Target, a helix-turn-helix domain protein: MTIGKRIREVRLQNDMSLRDFAELIEVTDTAVMEWEKGISNIPFVCAIEIADRFDVKLNWLAGLED

Starting binder, a 125-residue nanobody (VHH): QVQLQESGGGLVQPGGSLRLSCAASGLTVSTNGMGWFRQAPGKEREFVAMIGRILGRTDYADSVKGRFTISRDNGKNTVYLQMDSLKPEDTAVYYCAARTRFGGSPYRPEGVDSWGQGTQVTVSS

Computed backbone of the complex, before any changes:
Amino acid sequence: MTIGKRIREVRLQNDMSLRDFAELIEVTDTAVMEWEKGISNIPFVCAIEIADRFDVKLNWLAGLED
Amino acid sequence: QVQLQESGGGLVQPGGSLRLSCAASGLTVSTNGMGWFRQAPGKEREFVAMIGRILGRTDYADSVKGRFTISRDNGKNTVYLQMDSLKPEDTAVYYCAARTRFGGSPYRPEGVDSWGQGTQVTVSS
Repeated sequence: MTIGKRIREVRLQNDMSLRDFAELIEVTDTAVMEWEKGISNIPFVCAIEIADRFDVKLNWLAGLED
Repeated sequence: QVQLQESGGGLVQPGGSLRLSCAASGLTVSTNGMGWFRQAPGKEREFVAMIGRILGRTDYADSVKGRFTISRDNGKNTVYLQMDSLKPEDTAVYYCAARTRFGGSPYRPEGVDSWGQGTQVTVSS
């Protein structure tokens, strides 16, 4: 899943554990793990949070751009 | 051309407060990632605070959480760092940082594409 891999890429690029990343964006570490593995889809509002906090393009995160 | 001009640094006693300002030109602070880094003598430039370009979400280095607050005034095109409960270990040159591009980390100097000249903050008894 391109979206899940990009979420994981953002997290690891910033040297964050699942817990640290989840706490920052106010979700559970289980939710982040499921998004990264493609088990569940990230809610749009959470994708906006990631884009805002980590300086990534929302369209890139969503897999709409390279 | 982008220019970032810091002001508000100075000498202050432990426990004191300072407010740093970063006036921007050539970019709009509300549509770009903004932050503050600092560098003590003999150390690498380290992350202090950031404010996001979409929702204005903030994050802080653990060493300053609860004491420092980043904010911006879009009408003045200026970013602020309110520093309370200052400690000697906060002594450093403070740099305003702008991120107009994407794809880097807001926590690392390598992702910053425009720096201010820096303003000295000295916390000493």

Residues are numbered sequentially along each chain, not by an antibody scheme. Every structure and binding outcome here is computed, with no experimental measurement behind it.

The site centres on the target's helical residues I48 to F54 and the loop from D55 to K57, with a neighbouring patch from Q13 to M16. The binder's CDR2 lies against the helix and forms backbone hydrogen bonds to target D52. CDR3 covers target F54 and the following loop, and also reaches the neighbouring patch. Binder arginines form salt bridges with target D15, E49 and D55. Each mutant is made from, and compared with, the current lead, which at first is the starting binder.

## Mutant 1: I54N and G104H

Binding with I54N and G104H is predicted to worsen sharply. In the lead, binder I54 rests against target A51 and D52 and hydrogen-bonds to D52 through its backbone, while binder G104 grazes target F54 and D55. The mutant cannot be placed reliably on the target. Asparagine may be too polar for the helix surface, or histidine too bulky for the glycine's place, but the two effects cannot be separated.

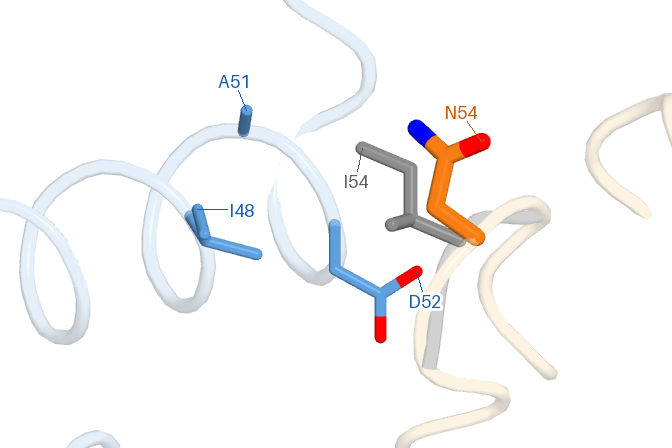
I54N overlaid on the earlier design's pose, with the old side chain in gray, the new one in orange, and target I48, A51 and D52 in blue. In every panel, a dashed line is a polar contact in that particular model; the text counts only contacts that most of the models share.

## Mutant 2: R57D

With R57D, the binder is predicted to hold the target far less tightly. Binder R57 lies along target E49, D52 and R53 and forms a salt bridge with E49. The mutant has no dependable binding position. Aspartate would relieve the repulsion from target R53, but losing the bridge and placing a negative charge beside two acidic residues probably costs much more.

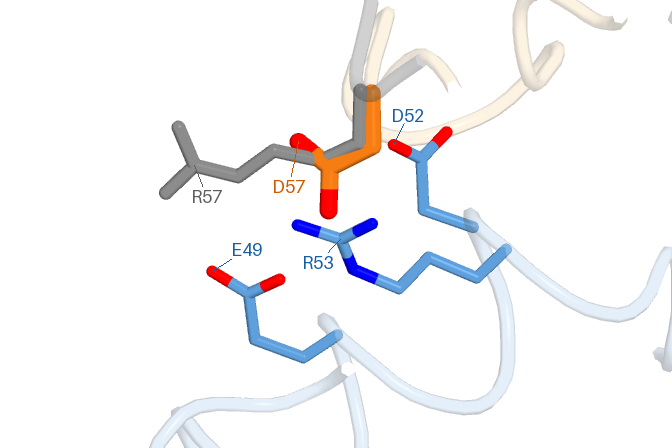
R57D overlaid on the earlier pose, beside target E49, D52 and R53.

## Mutant 3: R101D

It would seem that R101D leaves predicted affinity much lower. Binder R101, in CDR3, only brushes target D55, yet the mutant loses a well-defined binding mode. So slight a contact does not explain the result, although a charge reversal near an acidic site may be unfavorable even at a distance.

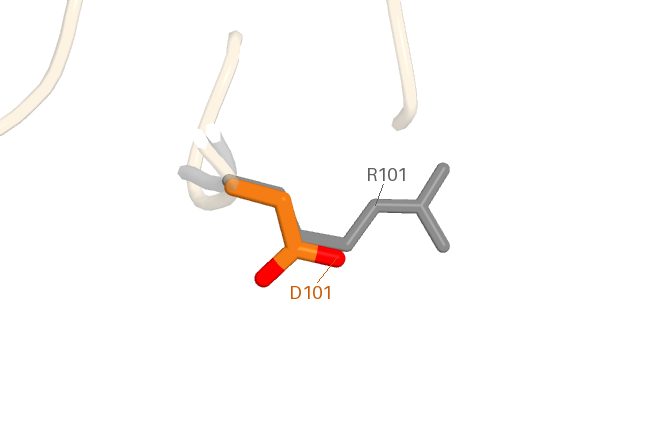
R101D, with no target residue near enough to be drawn.

## Mutant 4: L55Y

The binder is altered by L55Y, and its modelled grip on the target loosens. Binder L55 sits against target I48, E49 and D52, with a backbone hydrogen bond to D52. The mutant's placement is too uncertain to assign new contacts. A long, rigid phenol may fit this stretch of helix less well than a compact aliphatic group.

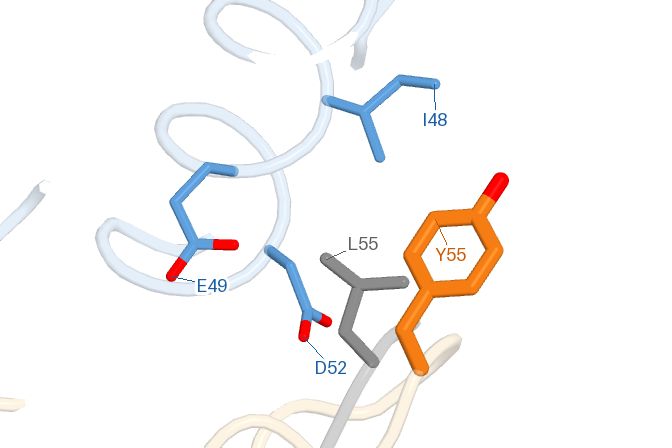
L55Y beside target I48, E49 and D52.

## Mutant 5: F102S

The interface after F102S is expected to be far less stable. The ring of binder F102 lies across target D55, V56 and K57, and with serine no convincing complex emerges. A small hydroxyl side chain presumably cannot replace the broad surface that the ring buries against this loop.

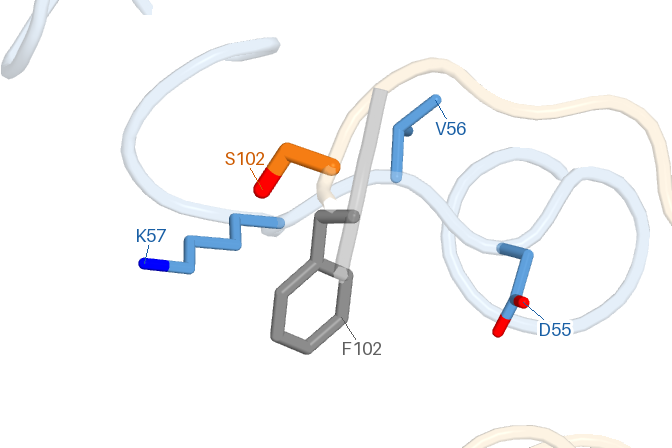
F102S beside target D55, V56 and K57.

## Mutant 6: S105R

Predicted binding improves with S105R. Binder S105 hydrogen-bonds to target N14, whereas the arginine only skims target Q13, N14 and F54. The gains appear next door, where the backbone of binder G104 now hydrogen-bonds to target N14 and to the backbone of target D55. Binder M50 loses its contact with target R53. The benefit may come from a reseating of CDR3 or from added positive charge near an acidic surface. This mutant becomes the current lead.

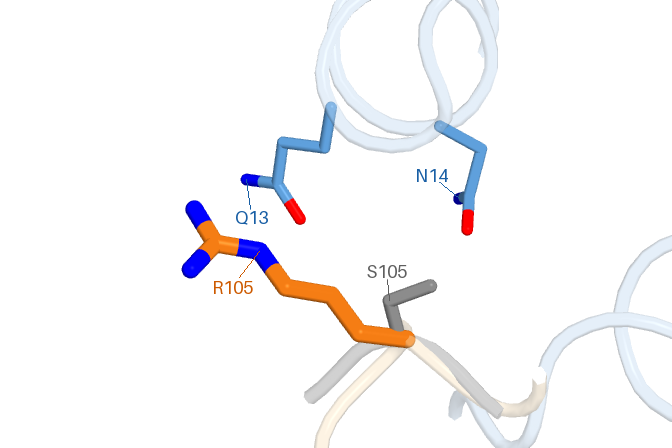
S105R beside target Q13 and N14.

## Mutant 7: F102W

With F102W, the binder appears in the prediction to bind less tightly. Tryptophan covers target D55, V56 and K57, as phenylalanine does. Binder M50 regains its contact with target R53, and binder G104 adds a backbone-to-backbone hydrogen bond with target F54. These contacts do not account for the decline, and the lead keeps F102.

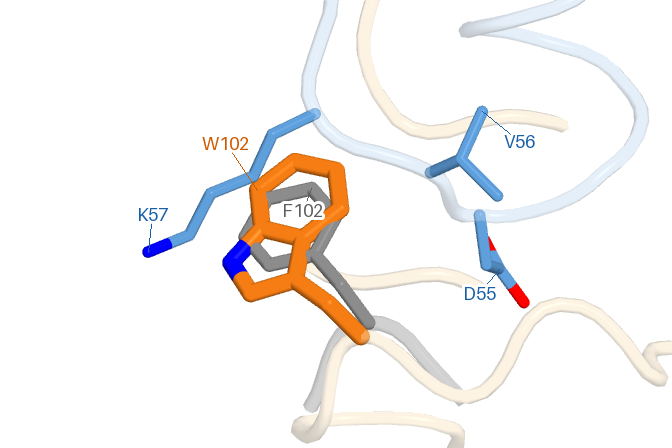
F102W beside target D55, V56 and K57.

## Mutant 8: I54L and P106L

Together, I54L and P106L seem to leave computed affinity much lower. In the lead, binder I54 meets target A51 and D52, and binder P106 rests on target F54. The mutant has no reliable placement. Both replacements remain hydrophobic, which points to side-chain shape or loop geometry, though either substitution could be responsible.

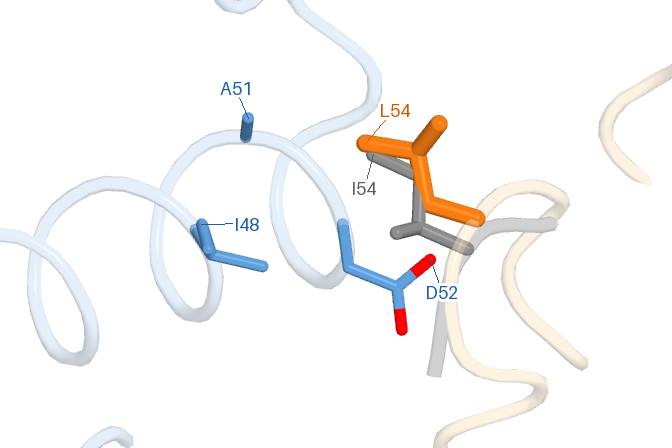
I54L beside target I48, A51 and D52.

## Mutant 9: F102R

The binder is altered by F102R, which greatly loosens its predicted grip. Arginine still lies along target D55, V56 and K57. Binder M50 regains target R53, but binder R99 no longer presses against target D55. Extra positive charge is evidently not helpful everywhere. A flexible, charged chain may be a poor substitute for a flat ring, particularly next to the positive target K57.

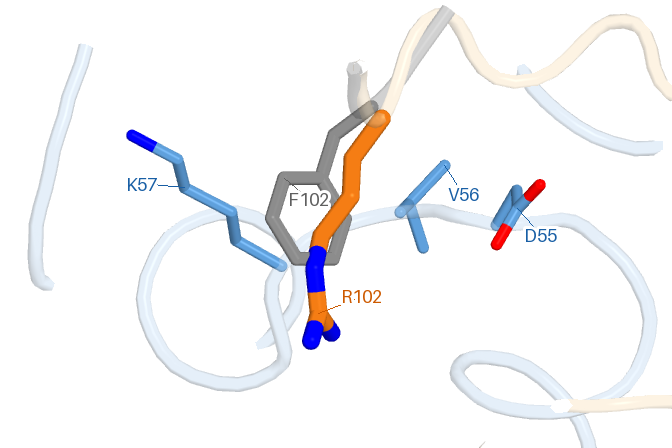
F102R beside target D55, V56 and K57.

## Mutant 10: L55N and P106S

After L55N and P106S, the modelled interface is much less stable. In the lead, binder L55 contacts target I48, E49 and D52, and binder P106 contacts target F54. With small polar residues at both positions, the binder's location becomes uncertain. Loss of nonpolar contact with target I48 or F54 is a plausible cause, but neither substitution is tested alone.

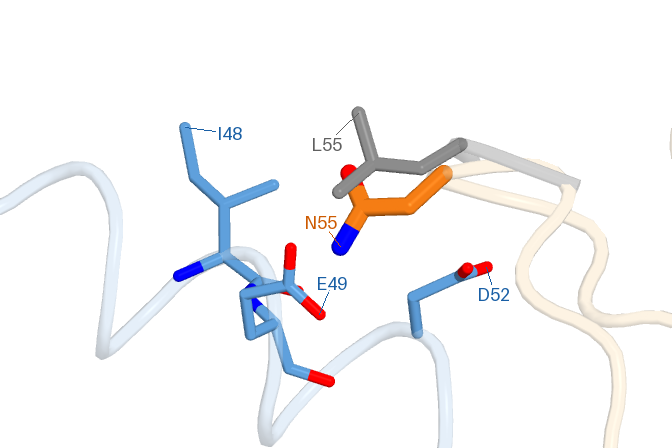
L55N overlaid on the earlier pose, beside target I48, E49 and D52.

## Mutant 11: P106I

Binding with P106I is predicted to improve. Isoleucine keeps the proline's contact with target F54 and adds a backbone hydrogen bond to target N14, against which binder Y107 now also rests. Unlike proline, isoleucine has a backbone NH and allows more backbone freedom, either of which may enable the new bond. The gain comes even though binder G104 loses its hydrogen bonds to target N14 and D55, and binder R57 loses its close packing with target E49. The current lead now carries S105R and P106I.

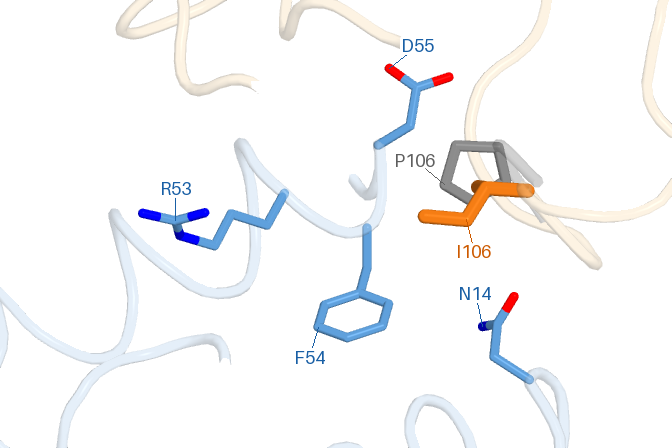
P106I beside target N14, R53, F54 and D55.

## Mutant 12: L55I and F102W

With L55I and F102W, the binder is predicted to bind far more tightly. Like the leucine in the lead, binder I55 contacts target I48 and D52 and hydrogen-bonds to D52 through its backbone. Binder W102 spans target D55, V56 and K57, as the phenylalanine does. The only new contact is the restored packing of binder R57 against target E49, which hardly explains so large a gain.

F102W alone is unfavorable in mutant 7, before P106I is present. The benefit here may therefore come from L55I, or from tryptophan fitting better in the altered binder. Both substitutions pass into the current lead.

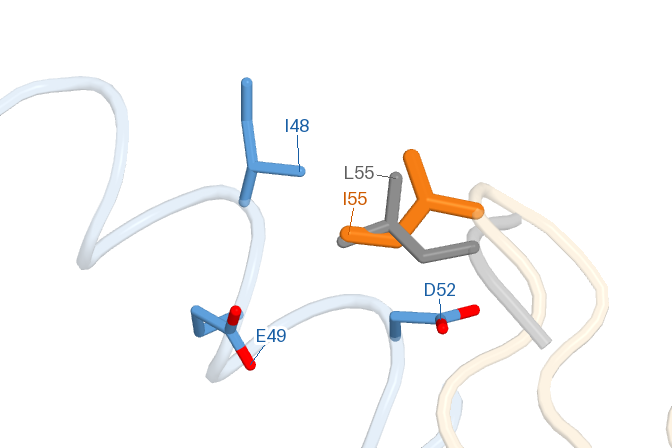
L55I beside target I48, E49 and D52.

## Mutant 13: G33A and G104S

It would seem that G33A and G104S leave predicted affinity far lower. In CDR1, binder A33 presses on target D55, which the glycine only grazes. Binder G104 has marginal contact with target Q13 and N14, whereas serine meets target V10, hydrogen-bonds to Q13 and makes a backbone hydrogen bond to N14. However, the salt bridge that binder R105 makes with target D15 in the lead disappears, as does the bond from binder I106 to target N14. The new contacts may displace more valuable ones, though the blame cannot be assigned to one substitution.

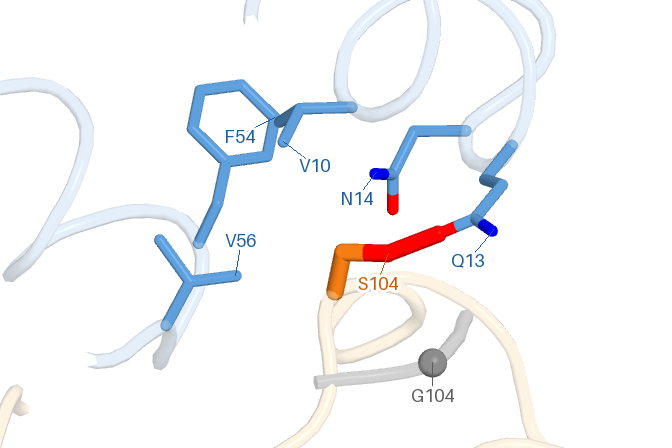
G104S beside target V10, Q13, N14, F54 and V56.

## Mutant 14: G56H

The binder is altered by G56H, and its computed grip stays about as it was. Glycine and histidine at this CDR2 position make the same backbone hydrogen bond to target D52. The imidazole adds no contact and seems merely to be tolerated. The lead retains G56.

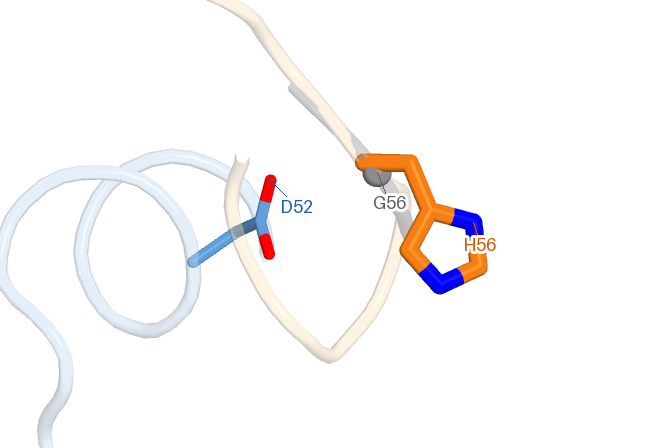
G56H beside target D52.

## Mutant 15: I55D and Y107L

The interface after I55D and Y107L is expected to be much less stable. In the lead, binder I55 sits against target I48 and D52, while binder Y107 lightly touches target N14, M16, L24 and F54. No trustworthy arrangement is found for the mutant. Aspartate would remove hydrophobic surface and bring a like charge close to target D52, but loss of the tyrosine ring may also contribute.

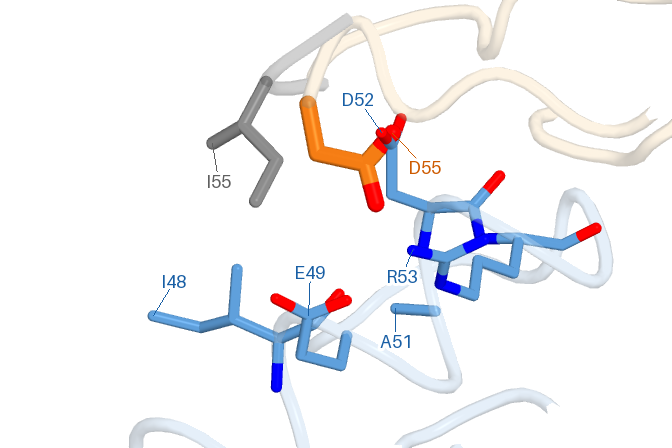
I55D overlaid on the earlier pose, beside target I48, E49, A51, D52 and R53.

## Mutant 16: G56D

Modelled binding worsens greatly with G56D. The backbone hydrogen bond from binder position 56 to target D52 survives, so the contacts alone give no explanation. Because the larger histidine is tolerated here, charge is a likelier cause than size, with the new carboxylate repelled by target D52.

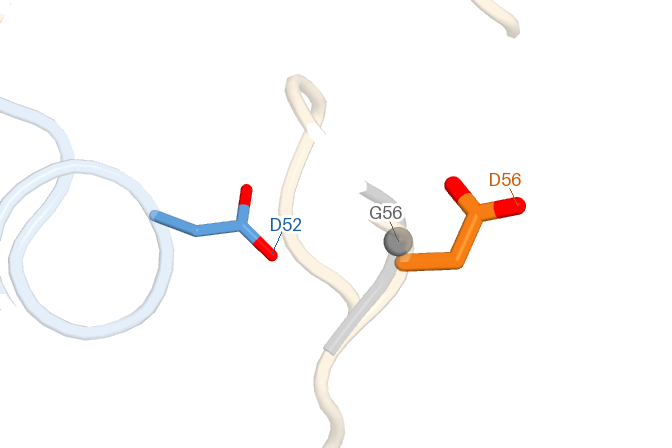
G56D beside target D52.

## Mutant 17: I55L and R105S

With I55L and R105S, both returns to starting residues, the binder is predicted to bind far less tightly. In the lead, binder R105 lies against target Q13, hydrogen-bonds to its backbone and forms a salt bridge with target D15, while binder I55 contacts target I48 and D52. The mutant's binding position is unresolved. Serine lacks the reach and charge for the bridge, and leucine branches differently from isoleucine. The result agrees with mutants 6 and 12 without showing which reversal costs more.

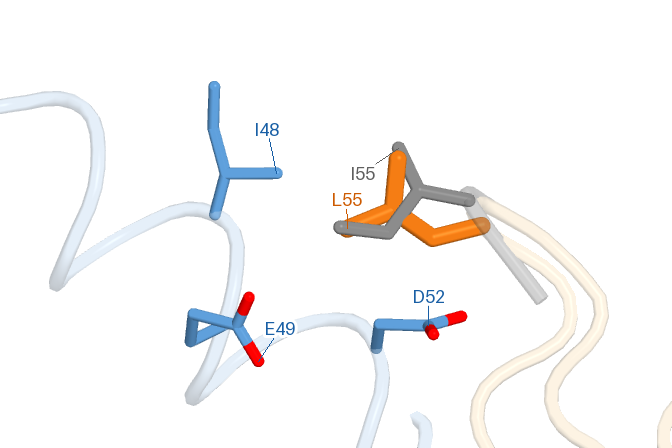
I55L beside target I48, E49 and D52.

## Mutant 18: I106L

I106L would seem to leave computed affinity much lower. Binder I106 contacts target F54 and hydrogen-bonds to target N14, but leucine keeps no persistent contact with the target. Binder G104 and R105 gain contacts with target F54, while R105 loses its packing with target Q13 and its salt bridge to target D15. Binder R99 also loses its packing with target D55. Isoleucine's branch close to the backbone may hold CDR3 in a shape that its isomer cannot maintain.

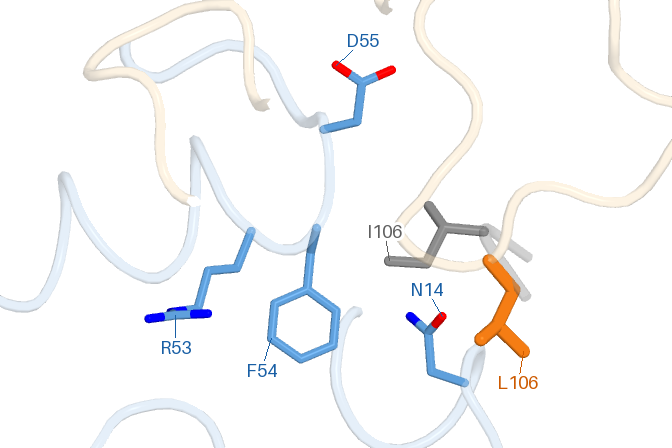
I106L beside target N14, R53, F54 and D55.

## Mutant 19: W102H

The binder is altered by W102H, and its predicted grip is greatly loosened. Histidine reaches target D55, V56 and K57 just as tryptophan does, so no lost partner explains the drop. Its smaller, more polar ring probably buries less nonpolar surface, consistent with the results for serine and arginine at this position.

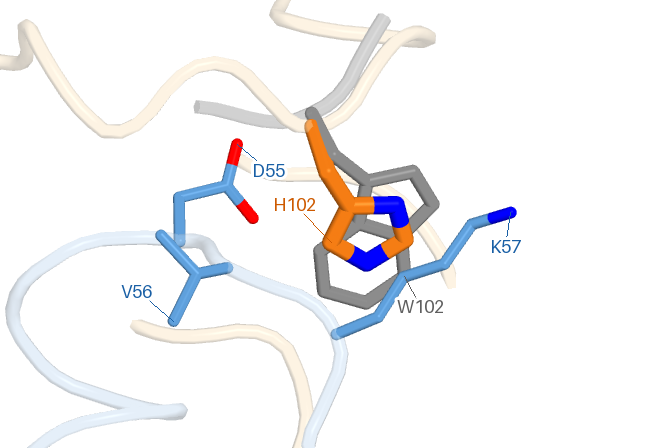
W102H beside target D55, V56 and K57.

## Final design

The best design is mutant 12, which carries L55I, F102W, S105R and P106I. It is predicted to bind far better than the starting nanobody, and its interface is modelled with confidence.

Final sequence: QVQLQESGGGLVQPGGSLRLSCAASGLTVSTNGMGWFRQAPGKEREFVAMIGRIIGRTDYADSVKGRFTISRDNGKNTVYLQMDSLKPEDTAVYYCAARTRWGGRIYRPEGVDSWGQGTQVTVSS

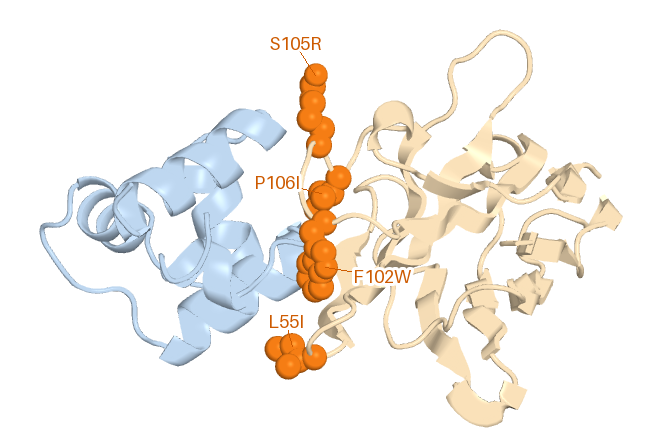
The whole final complex, with the target in pale blue, the binder in pale orange, and the side chains that differ from the start as orange spheres.

## What the target favors

Along the target helix, the predictions favor a CDR2 whose backbone, from binder R53 to R57, hydrogen-bonds to target D52. Isoleucines at binder positions 54 and 55 supply compact hydrophobic contact with target A51 and I48, although the evidence for isoleucine in particular comes from paired substitutions. Arginines match the surrounding acids: binder R57 pairs with target E49, binder R53 and R99 with target D55, and binder R105 with target D15.

In CDR3, the predictions favor a large, mostly nonpolar aromatic ring at binder position 102, lying across target D55 to K57. Phenylalanine does better in the one direct comparison, while tryptophan succeeds in the company of binder I55 and I106. At binder position 106, against target F54, isoleucine is preferred to proline and strongly preferred to leucine.

The predictions disfavor aspartate near this acidic site, as seen at binder positions 56, 57 and 101. They also disfavor small, polar or charged residues at position 102 and tyrosine at position 55. The glycines at binder positions 33 and 104 are safest retained, though they are replaced only in double mutants. Added contacts do not by themselves signal better predicted binding, especially when they come at the expense of the interactions with target N14 and D15.